Scientist: The target is TsaE, a tRNA threonylcarbamoyladenosine biosynthesis protein from Phycisphaerae: MESRMTIMNNEQETLDAAINFAKQLTPPAVILLEGELGAGKTCFVRGMCEGLGGDPRQVSSPTFSIMQEYEVVSAGRLVHIDAYRLSGEDELATIGWDELLEDKNVVIAIEWPSRIKNALPPDSLTIQLEHIDIQTRELLINV

The starting nanobody, numbered sequentially, is: QVQLQESGGGLVQPGGSLRLSCAASGTILEGNPLGWYRQAPGKERELVASITSLGDPNYAESVEGRFTISRDNVKNTLYLQMNSLKPEDTAMYYCRDFETDSWGQGTQVTVSS

Structure prediction before any mutation:
């Protein structure tokens, strides 16, 4: 996947970009969502869920649960991790991280991936979401 | 109030075809993500086909190549064309509008010789 940059002028355009991105995914895949608070990371996961054939309304921030799984059609599941609340990489065993990485039919979306950077697979895909102004976001996809 | 009503179910022999319809009122289906679920006796309800808000279809592996999801925006109706039906396709079929979180009451499909 080549590096691409897209300007998004509202939340719907973020959803649309995520739908189109997820249509091209082949499990297994690990997707790293980078961006400041309010940059649209959870909205991007919602679009990913829809693009994989699932109900996008399932998606919410996994603030207290750290990890949520969503039923989708194009993969066995979409796993959504918010690493912000992890105390470090030592907590990854408690959520079954090694088992997740062995699953050949999973798409994993990780918010705040820098908190666990030493545990991330080398073939992870990075999605950078940056504020431009109140309503505008910049999406950069890096392979 | 949003109402979804399925129709087109029935009894069919293995290898046969059926077309399910889901007519909507109180909402416009165009631009909404939509799905078809099924529930066989004693099993959990499962998503078998969906169409994104952008119009892209997705299918469960068990129905890929046999089922086609589509939408008629003029009639405000979602369809499921089911070909090469098998006994394991026997189930109650439900349509769902994900945007409004609305379900139909279901239509029975029975595949039996």
């Amino acid at each position: 996947m080549e590096s691409r940059m897209t300007i998004m002028n509202n939340e719907q355009e973020t959803l649309d970009a995520a739908i189109n991105f997820a249509k091209q995914l082949t499990p297994p895949a690990v997707i790293l969502l980078e961006g400041e608070l309010g940059a649209g990371k959870t909205c991007f996961v919602r679009g990913m869920c829809e693009g994989l054939g699932g109900d996008p309304r399932q998606v919410s921030s996994p603030t207290f649960s750290i990890m949520q799984e969503y039923e989708v059609v194009s993969a066995g599941r979409l796993v959504h991790i918010d690493a912000y609340r992890l105390s470090g990489e030592d907590e990854l065993a408690t959520i079954g991280w090694d088992e997740l990485l062995e699953d050949k039919n999973v798409v994993i979306a990780i918010e705040w991936p820098s908190r666990i950077k030493n545990a991330l697979p080398p073939d992870s895909l990075t999605i950078q979401l940056e504020h431009i102004d109140i309503q505008t976001r910049e999406l950069l996809i890096n392979v | 109030q949003v109402q979804l009503q399925e129709s087109g179910g029935g009894l069919v022999q293995p290898g046969g075809s059926l077309r399910l319809s889901c007519a909507a009122s109180g909402t416009i289906l165009e631009g909404n993500p939509l799905g078809w679920y099924r529930q066989a006796p004693g099993k959990e309800r499962e998503l078998v086909a969906s169409i994104t808000s952008l119009g892209d279809p997705n299918y469960a592996e068990s129905v890929e190549g046999r089922f086609t999801i589509s939408r008629d925006n003029v009639k405000n109706t979602l369809y499921l064309q089911m070909n090469s039906l098998k006994p394991e396709d026997t189930a109650m079929y439900y349509c769902r509008d994900f945007e409004t979180d609305s379900w139909g009451q279901g239509t029975q499909v029975t595949v039996s010789s």

Colleague: All the structures and binding outcomes we discuss are computed, and none is measured.

Scientist: The first step is F98K, in the nanobody's CDR3. What happens?

Colleague: It is predicted to bind worse. Neither version has a reliable placement on the target, so contacts can't explain the difference. The starting design remains our reference, the best so far.

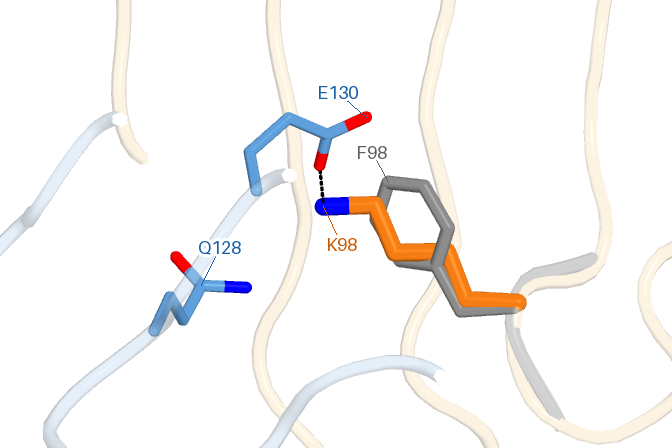
F98K near target Q128 and E130, with the old binder overlaid on the new pose: old side chain gray, new orange, target residues blue. In every panel, a dashed line is a polar contact in that particular model; the text follows the consensus of the predictions, so the two can differ.

Scientist: What about Y59T, in CDR2?

Colleague: The predicted effect is positive, making this the reference. The nanobody now settles into a defined pose. The smaller threonine only grazes target V73, however, which hardly accounts for the gain.

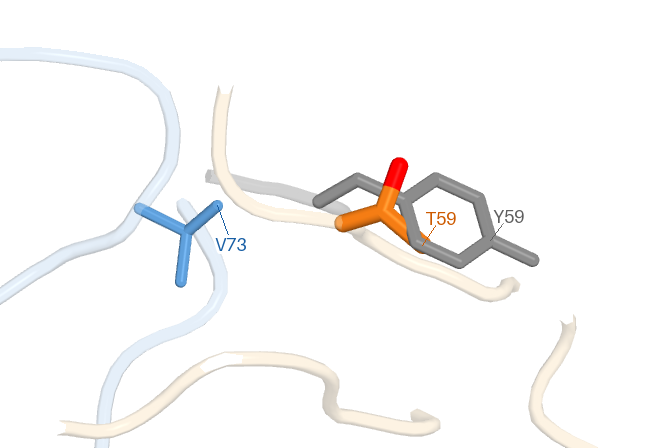
Y59T beside target V73.

Scientist: And R96H, in CDR3?

Colleague: That is inferior by the score, so arginine stays. It forms a salt bridge with target D55, whereas with histidine the pose becomes uncertain. Histidine is shorter and mostly uncharged, so it probably can't maintain that pairing.

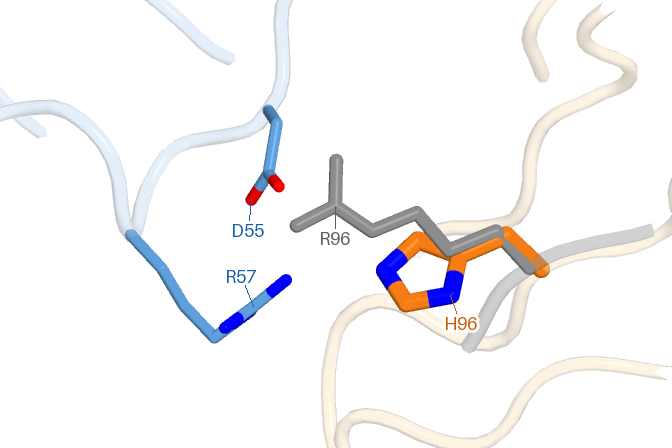
R96H with target D55 and R57.

Scientist: Suppose we combine S53G/F98G, in CDR2 and CDR3.

Colleague: The pair is predicted to be strongly deleterious and is dropped. Binder S53 hydrogen-bonds to target E50, including through the backbone, while binder F98 rests against target D55 and P56. Glycines remove both side chains, and no convincing pose remains. This step can't apportion the blame.

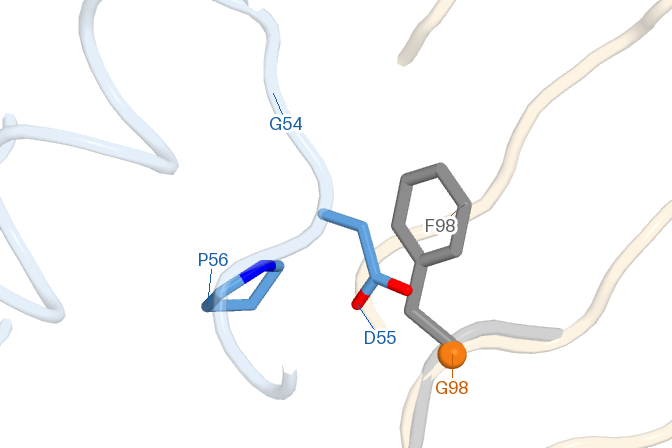
F98G overlaid on the earlier pose, near target G54, D55 and P56.

Scientist: How does P33R do, in CDR1?

Colleague: It is predicted to bind much worse. The proline nestles against target E50 and P56, while the arginine variant has no dependable placement. Although a positive charge might seem to suit E50, this spot may need something compact and rigid. We keep proline.

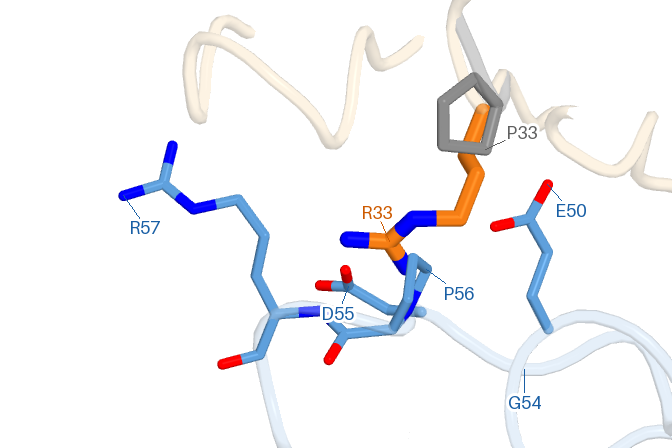
P33R overlaid on the earlier pose, near target E50, D55, P56 and R57.

Scientist: What does F98L give?

Colleague: A large negative effect is predicted, so the reference stands. Leucine is still hydrophobic, yet the pose becomes unreliable. I infer that target D55 and P56 favor a flat ring over a branched side chain; aromatic faces often pack well against proline.

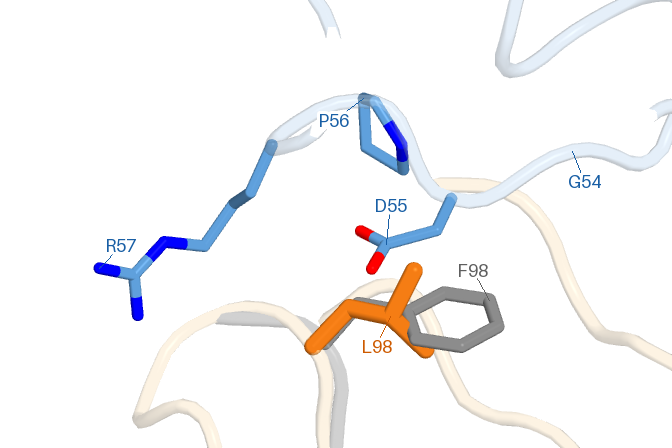
F98L overlaid on the earlier pose, near target G54, D55, P56 and R57.

Scientist: Next is D56R, in CDR2.

Colleague: By the score it is far inferior, and we discard it. The binder's aspartate lies against target K23 and forms a salt bridge with it. Reversing the charge would turn attraction into repulsion, which may be why the model no longer settles on a pose.

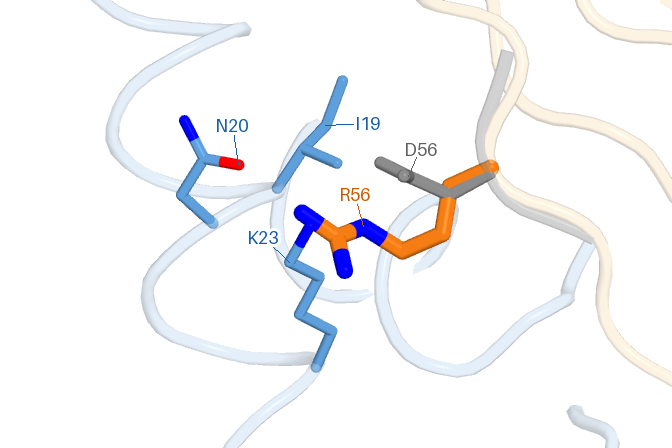
D56R overlaid on the earlier pose, near target I19, N20 and K23.

Scientist: And P33A/N58D, across CDR1 and CDR2?

Colleague: Together they are predicted to bind much worse, and neither is kept. Alanine removes the ring that meets target E50 and P56. Aspartate adds a charge where asparagine touches target G53 and V73 and hydrogen-bonds to target S74. Either mutation, or both, could explain why the placement becomes doubtful.

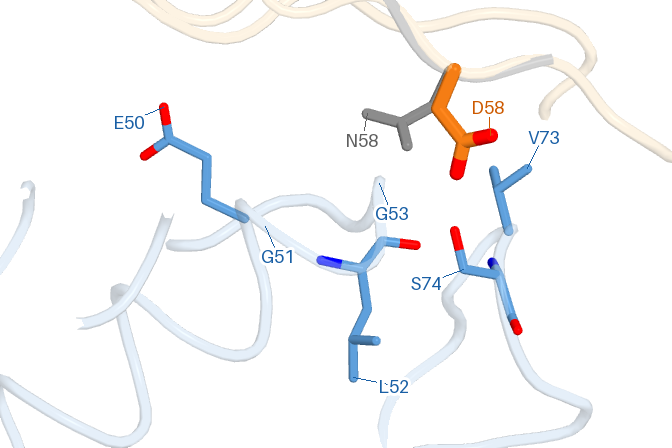
N58D overlaid on the earlier pose, near target G53, V73 and S74.

Scientist: Where does F98M land?

Colleague: It is predicted to be strongly deleterious, so phenylalanine stays. Methionine is sizeable but flexible, and it yields no trustworthy pose. As with leucine, hydrophobicity alone seems unable to replace the ring against target D55 and P56.

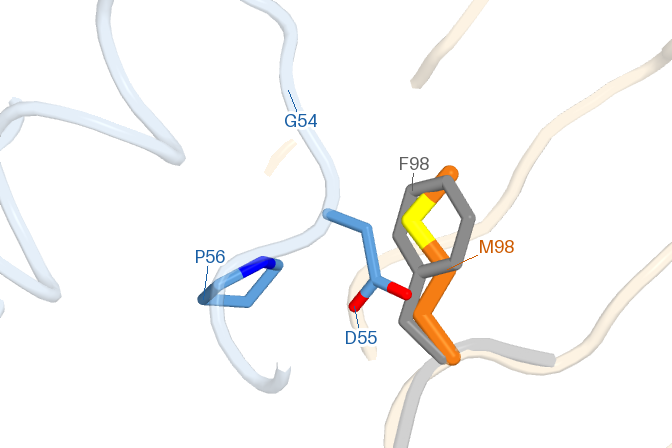
F98M overlaid on the earlier pose, near target G54, D55 and P56.

Scientist: What about L54F, in CDR2?

Colleague: The predicted effect is sharply negative, and leucine is retained. It sits against D16 and I19 on a target helix, while the phenylalanine variant can't be placed reliably. Both side chains can make nonpolar contacts, so the cause is unclear.

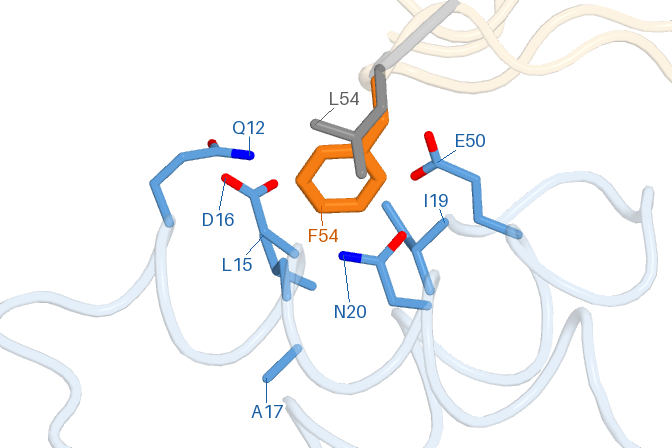
L54F overlaid on the earlier pose, near target D16, I19 and N20.

Scientist: Then S53R, next door?

Colleague: It is predicted to bind much better and joins Y59T in the reference. Serine offered hydrogen bonds to target E50. Arginine keeps the backbone bond, forms a salt bridge with E50, packs against target I19 and E50, and hydrogen-bonds to target Q12. Its long stem and charged tip plausibly suit this mixed nonpolar and acidic patch, outweighing the lost contact between binder P33 and target P56.

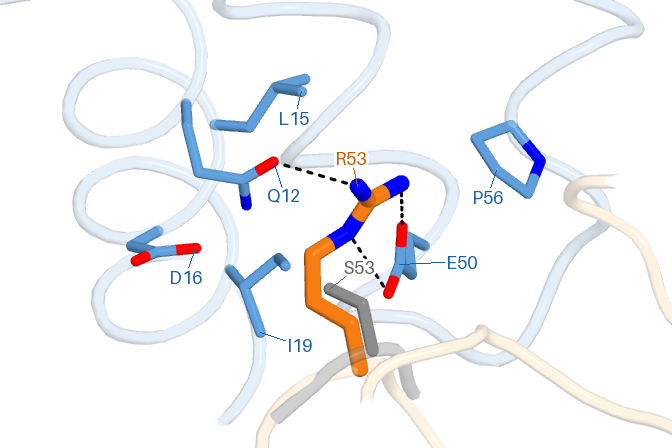
S53R with target Q12, I19, E50 and P56.

Scientist: How does F98G fare alone, on this reference?

Colleague: It is far inferior by the score, and is set aside. Without the ring against target D55 and P56, the pose is uncertain even with binder R53 present. So this mutation suffices for a large predicted loss here, although the separate effect of S53G remains unknown.

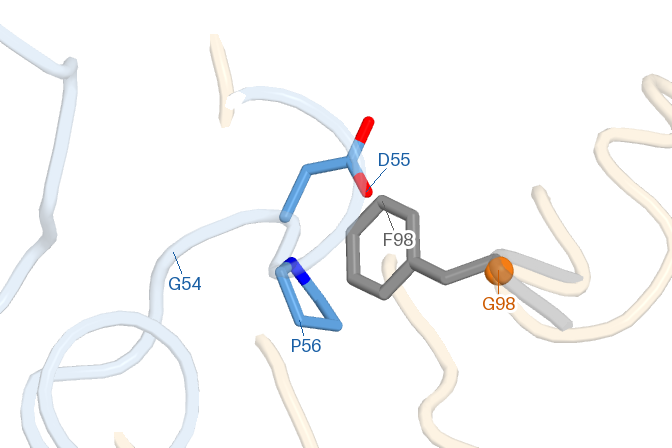
F98G overlaid on the earlier pose, near target G54, D55 and P56.

Scientist: And L54F in this background?

Colleague: This time it is predicted to be about neutral, leaving the reference unchanged. Phenylalanine covers target D16 and I19, just as leucine does. Binder P33, L47 and F98 gain contacts with target P56, E71 and G54, respectively, while binder R53 loses its hydrogen bond to target Q12. The arginine may anchor the interface enough to tolerate the ring, a reminder that a mutation's effect depends on its neighbors.

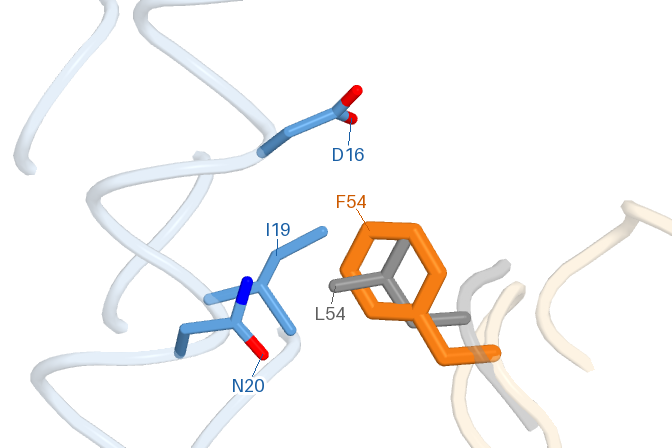
L54F with target D16, I19 and N20.

Scientist: What happens with N58F, in CDR2?

Colleague: It is predicted to bind far worse, so we don't take it. Phenylalanine can't reproduce asparagine's side-chain hydrogen bonding, and the arrangement at target G53, V73 and S74 gives way to an uncertain pose. The ring may simply be too bulky there.

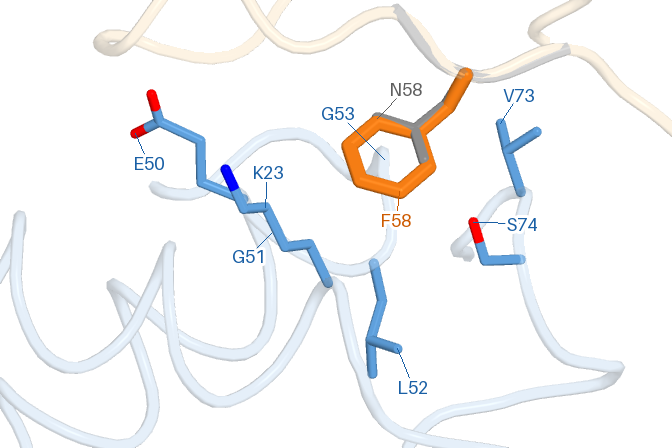
N58F overlaid on the earlier pose, near target G53, V73 and S74.

Scientist: And N58G/F98W?

Colleague: The combination is predicted to be beneficial and becomes the reference. Glycine only brushes target V73, giving up the contact with target G53 and the hydrogen bond to target S74, so that bond appears dispensable. Tryptophan keeps the packing on target D55 and P56, extends it to G54, and adds a backbone hydrogen bond to target R57. Binder P33 regains target P56, and binder L47 packs against target E71. The broader ring fits the apparent aromatic preference, but neither mutation is tested alone, so credit belongs to the pair.

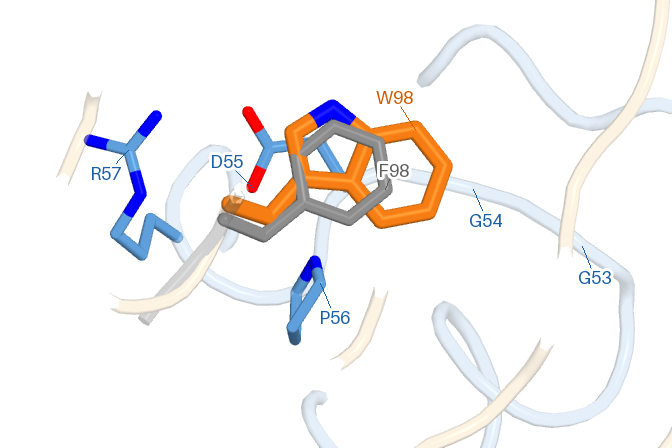
F98W with target G54, D55, P56 and R57.

Scientist: Which design comes out best overall?

Colleague: The one carrying S53R/N58G/Y59T/F98W. It is predicted to bind far better than the start, with a confidently modelled interface: QVQLQESGGGLVQPGGSLRLSCAASGTILEGNPLGWYRQAPGKERELVASITRLGDPGTAESVEGRFTISRDNVKNTLYLQMNSLKPEDTAMYYCRDWETDSWGQGTQVTVSS

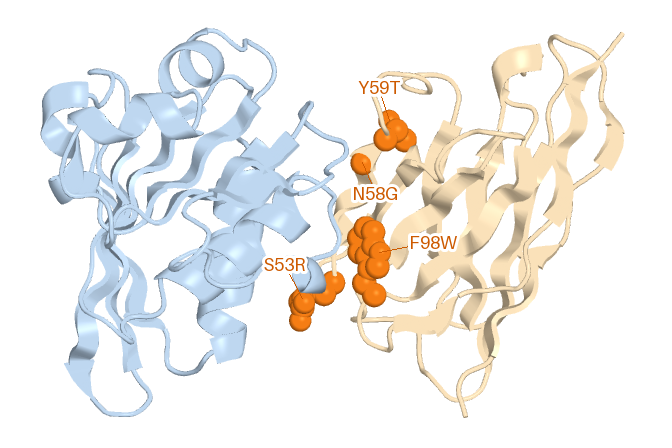
The final complex, with the target pale blue, the binder pale orange and side chains differing from the start as orange spheres.

Scientist: So what does this target want from a binder?

Colleague: On the helical side, the predictions favor arginine at binder position 53, reaching target Q12, I19 and E50, leucine at 54 against target D16 and I19, and aspartate at 56 facing target K23. Around target G54 to R57, they favor an aromatic residue at binder 98, proline at 33 against target P56, and arginine at 96 paired with target D55. They also favor threonine over tyrosine at binder 59, and accept glycine at 58 alongside tryptophan at 98.

The final model has further support from binder D101 pairing with target R57, binder S50 and T52 meeting target G53 and E50, and framework L47 and A60 against target V73, though no step tests these positions.

The predictions argue against losing the binder's ring at 98, reversing the charge at 56, using histidine at 96, or putting bulky side chains at 33 or 58. Phenylalanine at 54 is tolerated only in the background with R53, and brings no predicted gain.